# Antibody Fv variants against a bacterial DUF2384 domain-containing protein

Target, DUF2384 domain-containing protein: MAARLPLIAEVNHAVDALGMYRAELARILCLKCYDVSDSMQLELLLGEDPEITYRAKRFVYLYALLDKQFSGDTANMAHWIRRENVFLGTTPLLAMVDQGGMEDVIAIISKGV

Starting Fv, numbered sequentially along each chain: VH: QVQLVQSGAEVKKPGASVKVSCKASGYSFLFSEIHWVRQAPGQGLEWIGKILPAIDLAHFNQKFEDRATLTVDRSTSTVYMELSSLRSEDTAVYYCAKRELFSLGYWGQGTTVTVSS VL: DIQMTQSPSSLSASVGDRVTITCRTSGNINRRLAWYQQKPGKAPKLLIYNAKVLADAVPSRFSGSGSGTDYTLTISSLQPEDFATYYCQHNSKNTWTFGGGTKVEIK

Predicted complex (target, then binder):
């Protein structure tokens, strides 16, 4: 068991590092409310909704793998998620919105970027 | 080199449970899904389910959802598949396999499970 | 759930023949399809993934084609070691499904 930051802090770190808009995060976490501009609102959802929590954990894990593969190069990570990927037929960022898409992107990162 | 080594053959009575292990080596265990597939004698391949070891995220074929369990021992890089309430129809060879991109690129040697009175 | 139909269920062919095996799906799987070869008593072996991409160390006589709902595995010149059962498999979303299999028998 490793010492870990709270999930909301990990989510916010990944969002900042990847240069994501909150609307993009909202789609990946499958939130019904489009206005997740307030970090306190997201923190409450992560505390109360197990499905959103599971999506957030997948997203944070995906970021951790990407960070490792790029050795912390946030500019190249941000570019990578926005470039069309031949195995996905779309960008990794758009794929993460789809059912099973985060697992698909994780599988690509695990192969090597 | 990726290796998946499974536990040995099992003989069980109807109503019992079986737990098959799959020990992985040669890759970053936490980062790749492990899938389970079975094959009854003379039959085709049947997908049971999958697990992502890093976060214990499992998905199952609907047929098996109420009887199958996938667990992980991260310290030994081992995935376990448990099937409960066994019937004679569960007699099969059970394989674990590692996800490689959008396919199952590496397979264990298989574990024969025989369910008989 | 997306249904898969693999055909034929078996075929007999001579060494040197071109063999074609098909896999049809009830919905578009967007080329998310793999082909496997299995010999008796052995684990399956990956041949093709993403419908068309040949796996490492697989002979070039194997090829895959198709899109949408119709996919094909072709063996351009059948060899004695190609006696086996072949399976298609889709991985659209979080559910993975195998076709029923095609047993290829060498005359």
């Amino acid at each position: 068991m490793a010492a870990r930051l709270p999930l909301i802090a990990e989510v916010n770190h990944a969002v900042d590092a990847l240069g994501m808009y909150r609307a993009e995060l909202a789609r990946i976490l499958c939130l019904k409310c489009y206005d997740v501009s307030d970090s306190m609102q997201l923190e409450l959802l992560l505390g109360e909704d197990p499905e959103i929590t599971y999506r957030a954990k997948r997203f944070v894990y995906l970021y951790a793998l990407l960070d490792k593969q790029f050795s912390g190069d946030t500019a190249n990570m941000a570019h990578w998620i926005r470039r069309e990927n031949v195995f996905l037929g779309t960008t990794p960022l758009l794929a993460m919105v789809d059912q099973g898409g985060m697992e698909d992107v994780i599988a690509i990162i695990s192969k090597g970027v | 080199q990726v290796q998946l080594v499974q536990s040995g053959a099992e003989v069980k009575k109807p109503g019992a449970s079986v737990k098959v292990s799959c020990k992985a080596s040669g890759y970053s265990f936490l980062f790749s899904e492990i899938h389970w597939v079975r094959q009854a004698p003379g039959q085709g391949l049947e997908w049971i389910g999958k697990i992502l070891p890093a976060i214990d995220l499992a998905h199952f074929n609907q047929k098996f959802e109420d009887r199958a369990t996938l667990t992980v021992d991260r310290s030994t890089s081992t995935v376990y598949m448990e099937l409960s309430s066994l019937r004679s129809e569960d007699t099969a060879v059970y394989y674990c396999a590692k996800r490689e991109l959008f396919s199952l690129g590496y397979w264990g040697q298989g574990t024969t499970v025989t369910v008989s009175s | 759930d997306i249904q898969m139909t693999q055909s034929p269920s078996s075929l007999s062919a001579s060494v040197g023949d071109r063999v074609t095996i098909t896999c049809r799906t009830s919905g578009n799987i967007n080329r998310r399809l793999a082909w496997y070869q299995q010999k008796p008593g052995k684990a399956p072996k990956l041949l093709i993934y993403n419908a068309k991409v040949l796996a490492d160390a697989v002979p070039s006589r194997f090829s895959g084609s198709g899109s949408g709902t119709d996919y094909t595995l072709t063996i351009s010149s059948l060899q004695p070691e190609d006696f086996a059962t072949y399976y298609c498999q889709h991985n659209s979303k979080n559910t993975w499904t195998f076709g029923g299999g095609t047993k290829v028998e060498i005359k």

All structures, and all gains, losses and neutral effects described here, are computational estimates rather than measurements.

## CDR-H2, CDR-H1 and the light-chain loops

The mutant combining VH p.Leu52Phe and VL p.Asn50Gln ranks far worse than the starting design. Originally, VH Leu52 rests against target Tyr61, while VL Asn50 only grazes target Phe87. Both side chains grow and may crowd the interface, but the mutant cannot be placed reliably on the target. Unless stated otherwise, mutations are not carried forward.

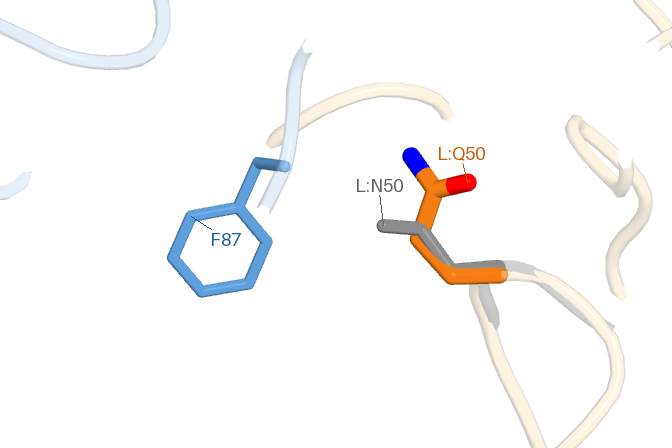
VL p.Asn50Gln near target Phe87, overlaid on the earlier pose, with the old side chain gray, the new one orange and target residues blue. Only one of the repeated predictions is pictured each time, with dashes for its possible hydrogen bonds; the text counts only contacts that most of the models share.

VH p.Phe31Tyr with VL p.Asn94Tyr is predicted to be neutral. VH Tyr31 keeps the phenylalanine's contacts with target Tyr61 and Leu65 and its backbone hydrogen bond to Ser110. VL Asn94 scarcely reaches target Gly100 and Glu103, whereas tyrosine covers both, meets Gln99 and hydrogen-bonds to Arg58. The added contact brings no evident gain.

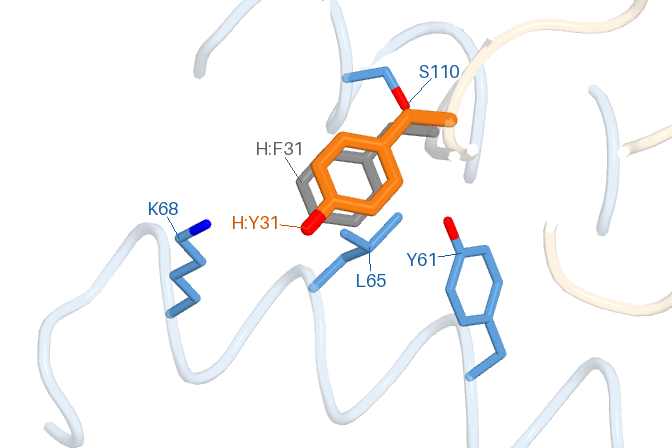
VH p.Phe31Tyr with target Tyr61, Leu65, Lys68 and Ser110.

Pairing VH p.Leu52Ile with VH p.Ile55Asn is predicted to be harmless. Both CDR-H2 residues leave target Tyr61, and VH position 55 also leaves target Arg58. The Fv resettles with VH Asn55 against target Tyr54 and VH Ile52 skimming target Tyr54 and Gln99. Compensation may come from VH Phe31, Arg99 and Phe102, which now reach target Glu103, Gly100 and Asp98, respectively.

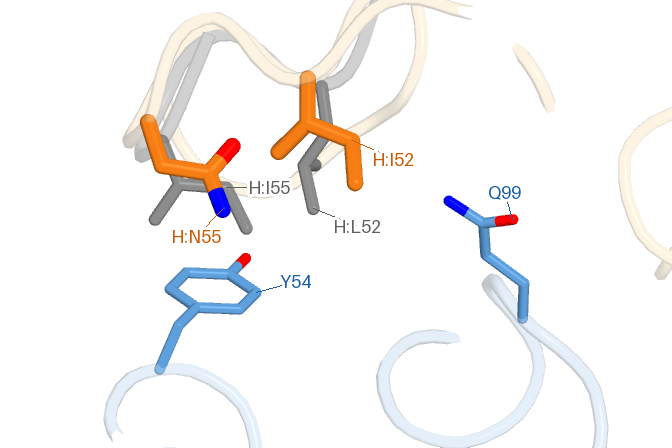
VH p.Ile55Asn and p.Leu52Ile with target Tyr54 and Gln99, the old binder overlaid on the new pose.

## The heavy-chain contact surface and CDR-L3

Together, VH p.Leu52Arg, p.Leu57Phe and p.Phe102Met are predicted to be strongly deleterious. Before mutation, VH Leu52 contacts target Tyr61, VH Leu57 lies against target Arg58 and Glu103, and VH Phe102 meets target Phe87 and Asp104. No dependable model of the complex emerges. A new positive charge near target Arg58, extra bulk in CDR-H2 or the loss of the CDR-H3 ring could each contribute.

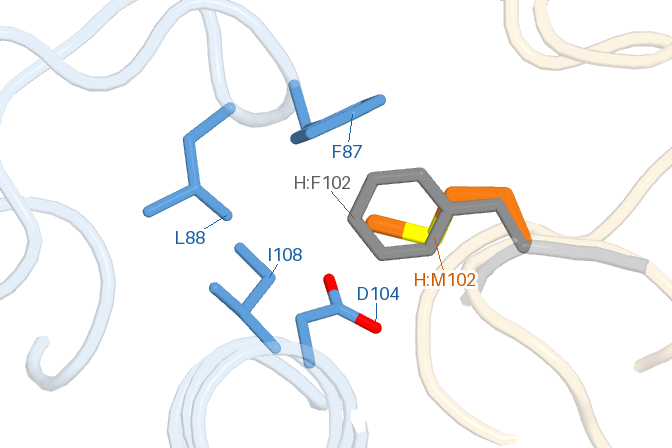
VH p.Phe102Met overlaid on the earlier pose, with target Phe87, Leu88, Asp104 and Ile108.

VH p.Phe31Tyr plus VH p.Phe102Tyr is predicted to destabilize the complex severely, and the binding mode becomes uncertain. Tyrosine at VH position 31 preserved its contacts in the earlier neutral mutant, so suspicion falls on VH position 102. That ring sits against target Phe87 and Asp104, where a hydroxyl might lack room or be costly to bury, although the mutation is not tested alone.

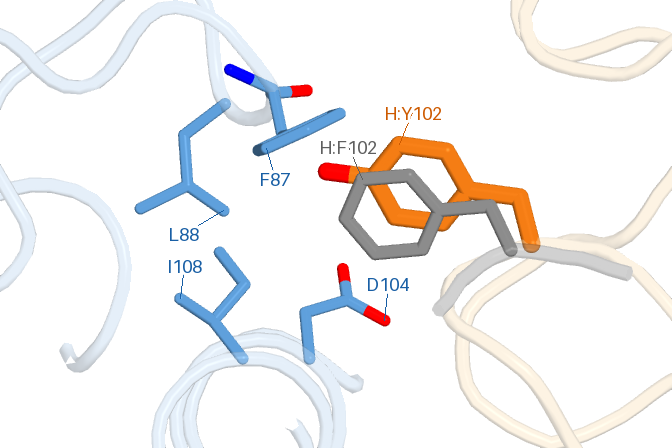
VH p.Phe102Tyr overlaid on the earlier pose, with target Phe87, Leu88, Asp104 and Ile108.

A mutant carrying VH p.Phe31Tyr, VH p.Glu33Asp and VL p.Asn94Asp is predicted to strengthen binding greatly. It becomes the best design so far, and all three mutations are carried forward. The Fv repositions, and VH Tyr31 keeps the backbone hydrogen bond to target Ser110 but no longer lies against Tyr61 and Leu65. VH Glu33 only brushed target Glu103, whereas the shorter aspartate forms a salt bridge with target Arg58. VL Asp94 replaces a marginal contact with a salt bridge to target Arg55 and packing against Tyr54 and Arg55.

Nearby, VH Lys50 now pairs with target Glu103, and VH Leu52 reaches target Arg58. Some like charges also approach: both new aspartates near target Glu103, VL Asp94 near target Glu51, and VH Lys50 near target Arg58. The salt bridges plausibly outweigh these repulsions, but no single mutation can be credited.

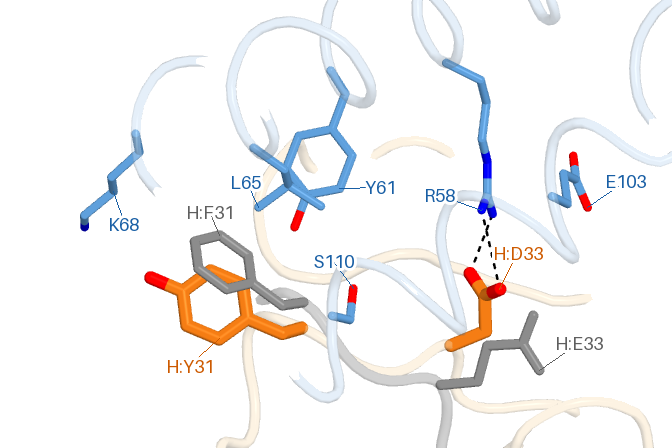
VH p.Phe31Tyr and p.Glu33Asp with target Arg58, Tyr61, Glu103 and Ser110.

## CDR-H3 and its neighboring loops

VH p.Tyr31Glu, p.Ile55Val and p.Arg99Leu together rank far worse than the best design so far. VH Glu31 loses the backbone hydrogen bond to target Ser110 and makes only glancing contacts, while VH Val55 still meets target Tyr61. VH Leu99 rests against target Glu103 but cannot replace the arginine's salt bridge to target Asp104. VL Arg32 trades its hydrogen bond to target Gln99 for a salt bridge to Asp98. The lost polar contacts may account for the decline.

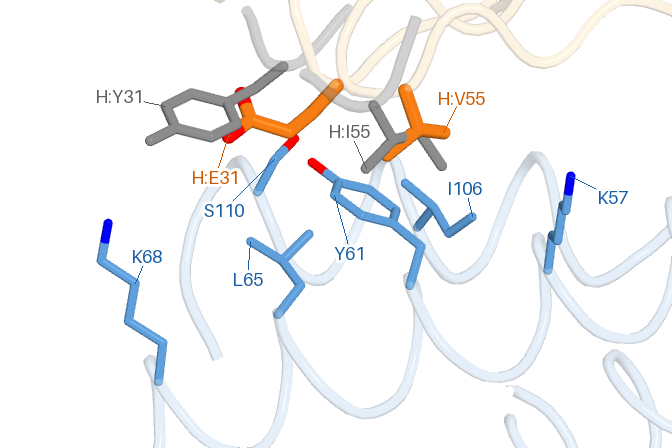
VH p.Tyr31Glu and p.Ile55Val with target Lys57, Tyr61, Leu65 and Ser110.

The combination of VH p.Glu100Gly and VL p.Asn91Lys is predicted to be very harmful. VH Glu100 has no persistent partner in the best design so far, but glycine may loosen CDR-H3, and it only skirts target Asp104. VL Asn91 hydrogen-bonds to that aspartate, while the longer lysine, despite its complementary charge, merely grazes target Gln99. The Fv moves, and the salt bridge between VH Asp33 and target Arg58 disappears.

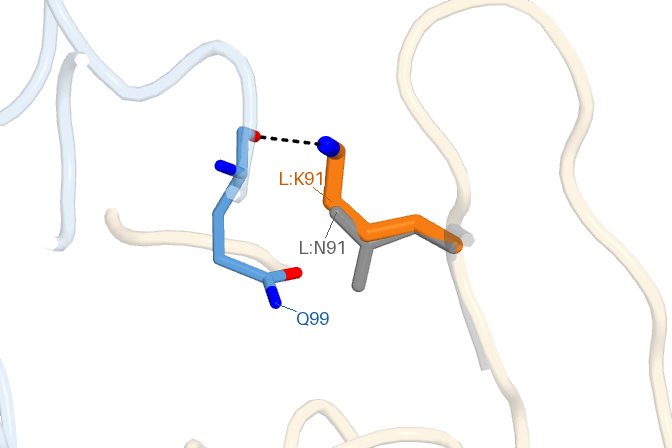
VL p.Asn91Lys with target Gln99, the old binder overlaid on the new pose.

## CDR-L1 and the loops facing target Tyr61

With VH p.Ala54Glu and VL p.Asn30Ser, binding is predicted to weaken sharply. VH Ala54 presents a methyl group to target Tyr61, and VL Asn30 lies against target Gln99. The mutant has no trustworthy placement. A larger, charged side chain may fit poorly against the tyrosine ring, and serine may be too short to maintain the glutamine contact.

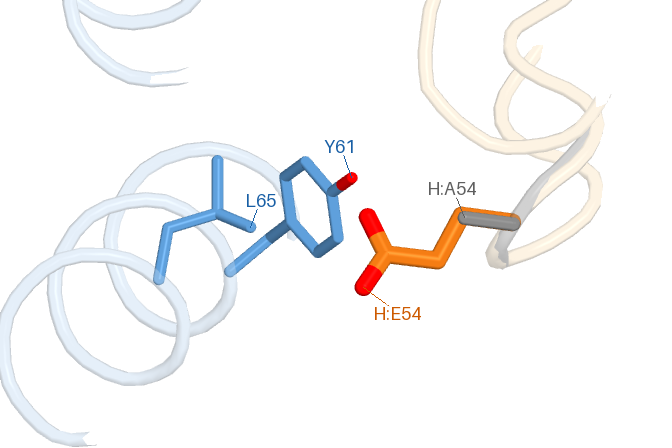
VH p.Ala54Glu overlaid on the earlier pose, with target Tyr61 and Leu65.

Introducing VH p.Tyr31Trp, VL p.Asn30Thr and VL p.Asn91Val is predicted to be highly deleterious. The original residues contact target Ser110, Gln99 and Asp104, respectively, but their replacements cannot be located with confidence. The valine side chain cannot hydrogen-bond to the aspartate as asparagine does, and the bulkier tryptophan could displace CDR-H1.

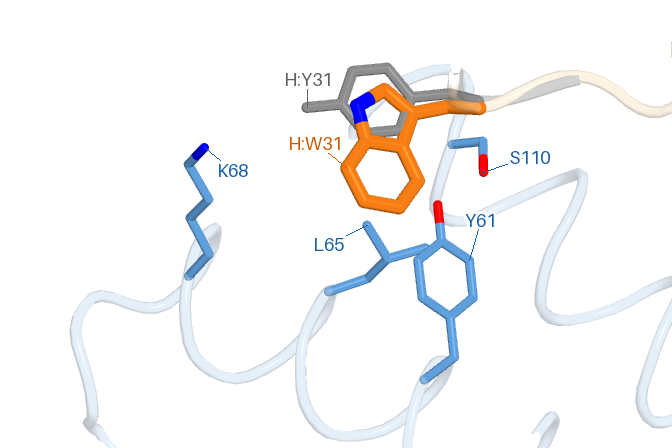
VH p.Tyr31Trp overlaid on the earlier pose, with target Tyr61, Leu65, Lys68 and Ser110.

## The helix bearing target Asp104 and the surrounding surface

The mutant with VH p.Leu101Met, VL p.Arg32Lys and VL p.Asp94Ile ranks worse. VH Met101 retains the leucine's contacts with target Phe87, Ile108 and Lys111, but not Ala107. VL Lys32 keeps the salt bridge to target Asp104 without the arginine's hydrogen bond to Gln99. VL Ile94 still lies against target Tyr54 and Arg55, shedding both the nearby repulsions and the salt bridge. Each replacement thus preserves only part of its predecessor's role, which may explain the loss.

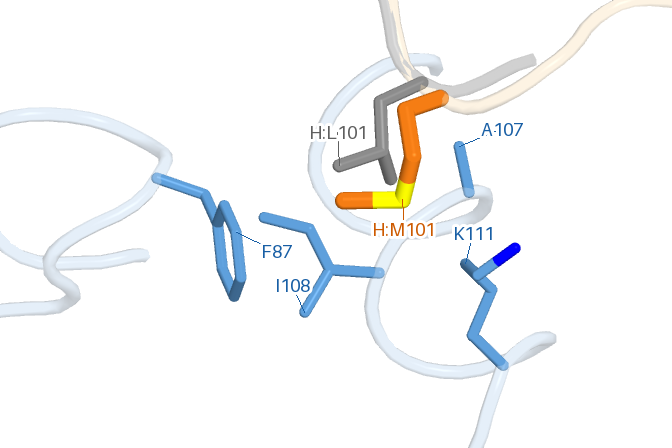
VH p.Leu101Met with target Phe87, Ala107, Ile108 and Lys111.

VH p.Tyr31His, p.Leu57Met and p.Phe102Leu are jointly predicted to destabilize the complex substantially. VH His31 exchanges the backbone hydrogen bond to target Ser110 for a hydrogen bond to Arg58 and contact with Tyr61. VH Met57 keeps target Tyr54 and reaches Pro50, but leaves Lys57 and Arg58. VH Leu102 retains target Leu88 and Asp104 while losing Phe87 and Ile108, suggesting that the ring fills this site better. The salt bridges made by VH Asp33 and Lys50 also break.

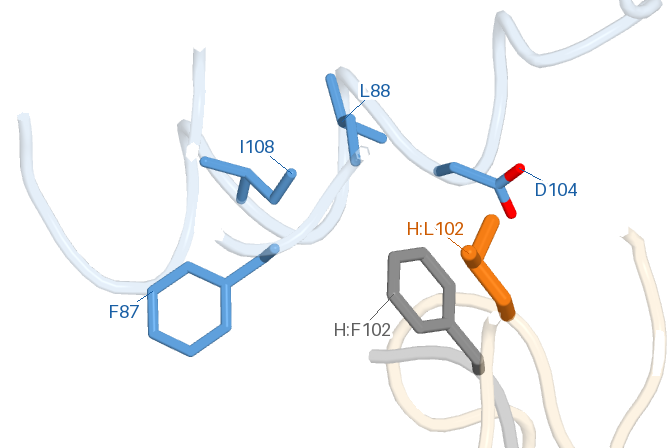
VH p.Phe102Leu with target Phe87, Leu88, Asp104 and Ile108.

Combining VH p.Arg99Tyr, VL p.Lys93Ile and VL p.Asp94Asn is predicted to weaken binding markedly. Salt bridges give way to hydrogen bonds, from VH Tyr99 to target Asp104 and from VL Asn94 to target Arg55. VL position 93 switches from target Leu31 to Cys30. As the Fv reorients, VH Leu101 leaves target Ala107 and Ile108, and VH Phe102 leaves target Phe87. The charge pairs may therefore help hold the hydrophobic contacts in register.

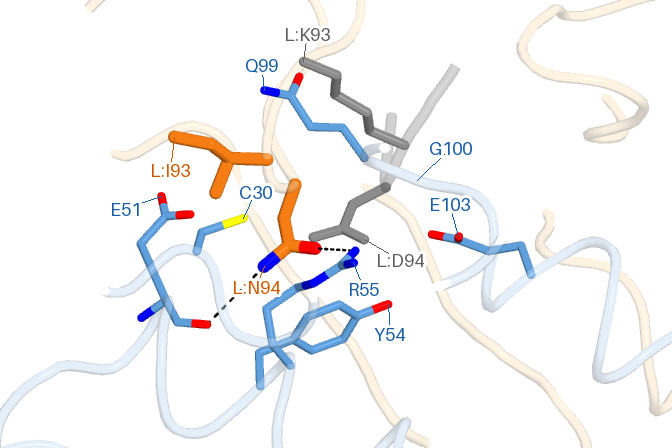
VL p.Asp94Asn and p.Lys93Ile with target Cys30, Tyr54, Arg55 and Glu103.

## The surfaces around target Tyr61, Phe87 and Gln99

VH p.Ala54Tyr with VL p.Asn30Gln ranks much worse. Both mutations enlarge side chains already in contact, with target Tyr61 and Gln99 respectively, and the resulting complex is poorly defined. As with glutamate, tyrosine may be too large for VH position 54, though each is tested alongside a change at VL position 30.

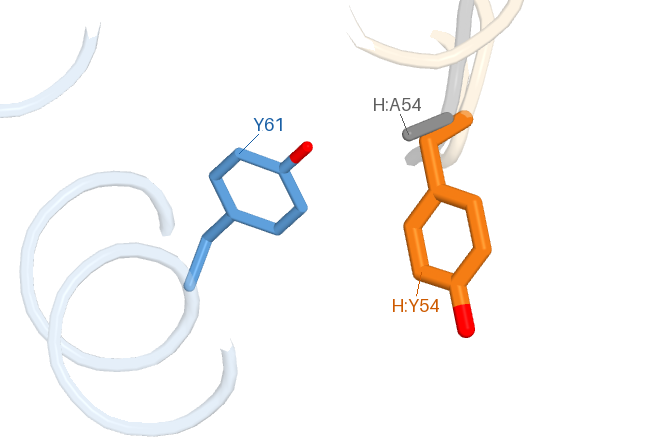
VH p.Ala54Tyr overlaid on the earlier pose, with target Tyr61.

The set VH p.Lys50Arg, VH p.Leu101Pro and VL p.Arg31Lys is predicted to be severely harmful. VH Lys50 pairs with target Glu103 close to Arg58, VH Leu101 spans target Phe87, Ala107, Ile108 and Lys111, and VL Arg31 just brushes target Gly89. The mutant lacks a credible binding mode. Proline could distort CDR-H3 and shrink its hydrophobic surface, while arginine might disturb the closely spaced charges.

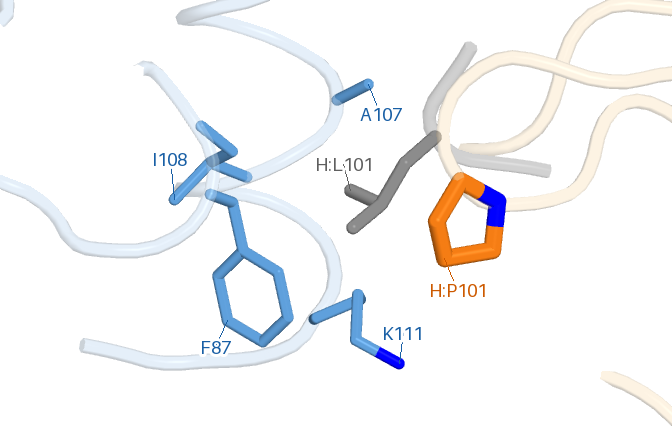
VH p.Leu101Pro overlaid on the earlier pose, with target Phe87, Ala107, Ile108 and Lys111.

VH p.Leu30Ala together with VL p.Asn30Tyr is predicted to be beneficial, and both are retained in the new best design so far. By this stage VH Leu30 only skims target Tyr61, so little contact is lost when alanine stands clear. VL Tyr30 keeps the contact with target Gln99, perhaps offering a broader surface than asparagine. VL Asn50 also gains a hydrogen bond to the backbone of target Phe87. The two mutations' contributions are not separated.

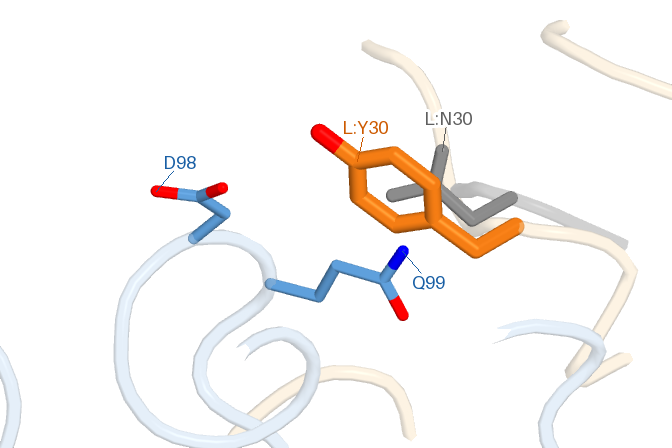
VL p.Asn30Tyr with target Asp98 and Gln99.

## The resulting design and the target's preferences

The best design overall carries VH p.Leu30Ala, p.Phe31Tyr and p.Glu33Asp, with VL p.Asn30Tyr and p.Asn94Asp. It ranks far better than the start, and its interface is modelled with confidence.

Final Fv: VH: QVQLVQSGAEVKKPGASVKVSCKASGYSFAYSDIHWVRQAPGQGLEWIGKILPAIDLAHFNQKFEDRATLTVDRSTSTVYMELSSLRSEDTAVYYCAKRELFSLGYWGQGTTVTVSS VL: DIQMTQSPSSLSASVGDRVTITCRTSGNIYRRLAWYQQKPGKAPKLLIYNAKVLADAVPSRFSGSGSGTDYTLTISSLQPEDFATYYCQHNSKDTWTFGGGTKVEIK

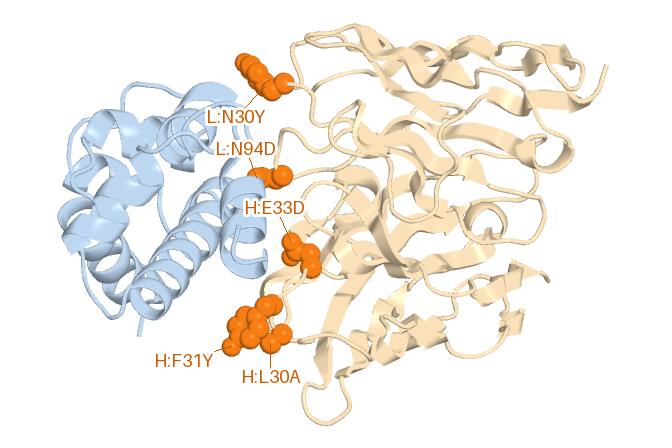
The whole final complex, with the target pale blue, the binder pale orange and side chains that differ from the start as orange spheres.

The predictions favor complementary charges across the target's helices, with the caution that mutations are always assessed in groups. Acidic residues at VH position 33 and VL position 94 pair with target Arg58 and Arg55, and VH Lys50 pairs with target Glu103. Target Asp104 is a hub, engaging VH Arg99, VL Arg32 and the hydrogen-bonding amide of VL Asn91.

The favored hydrophobic core places VH Leu101 and Phe102 against the patch formed by target Phe87, Leu88, Ala107 and Ile108. Aliphatic CDR-H2 residues at VH positions 52, 54, 55 and 57 cover the helix bearing target Tyr54, Arg58 and Tyr61. At the edge, tyrosine at VL position 30 suits target Gln99, while VH position 30 needs no large side chain.

The predictions argue against bulk or charge at VH position 54, replacing the CDR-H3 leucine and phenylalanine, and giving up the polar contacts with target Asp104 or Arg55. Nearby like charges appear tolerable when accompanied by a salt bridge, whereas added contact alone does not ensure a better design.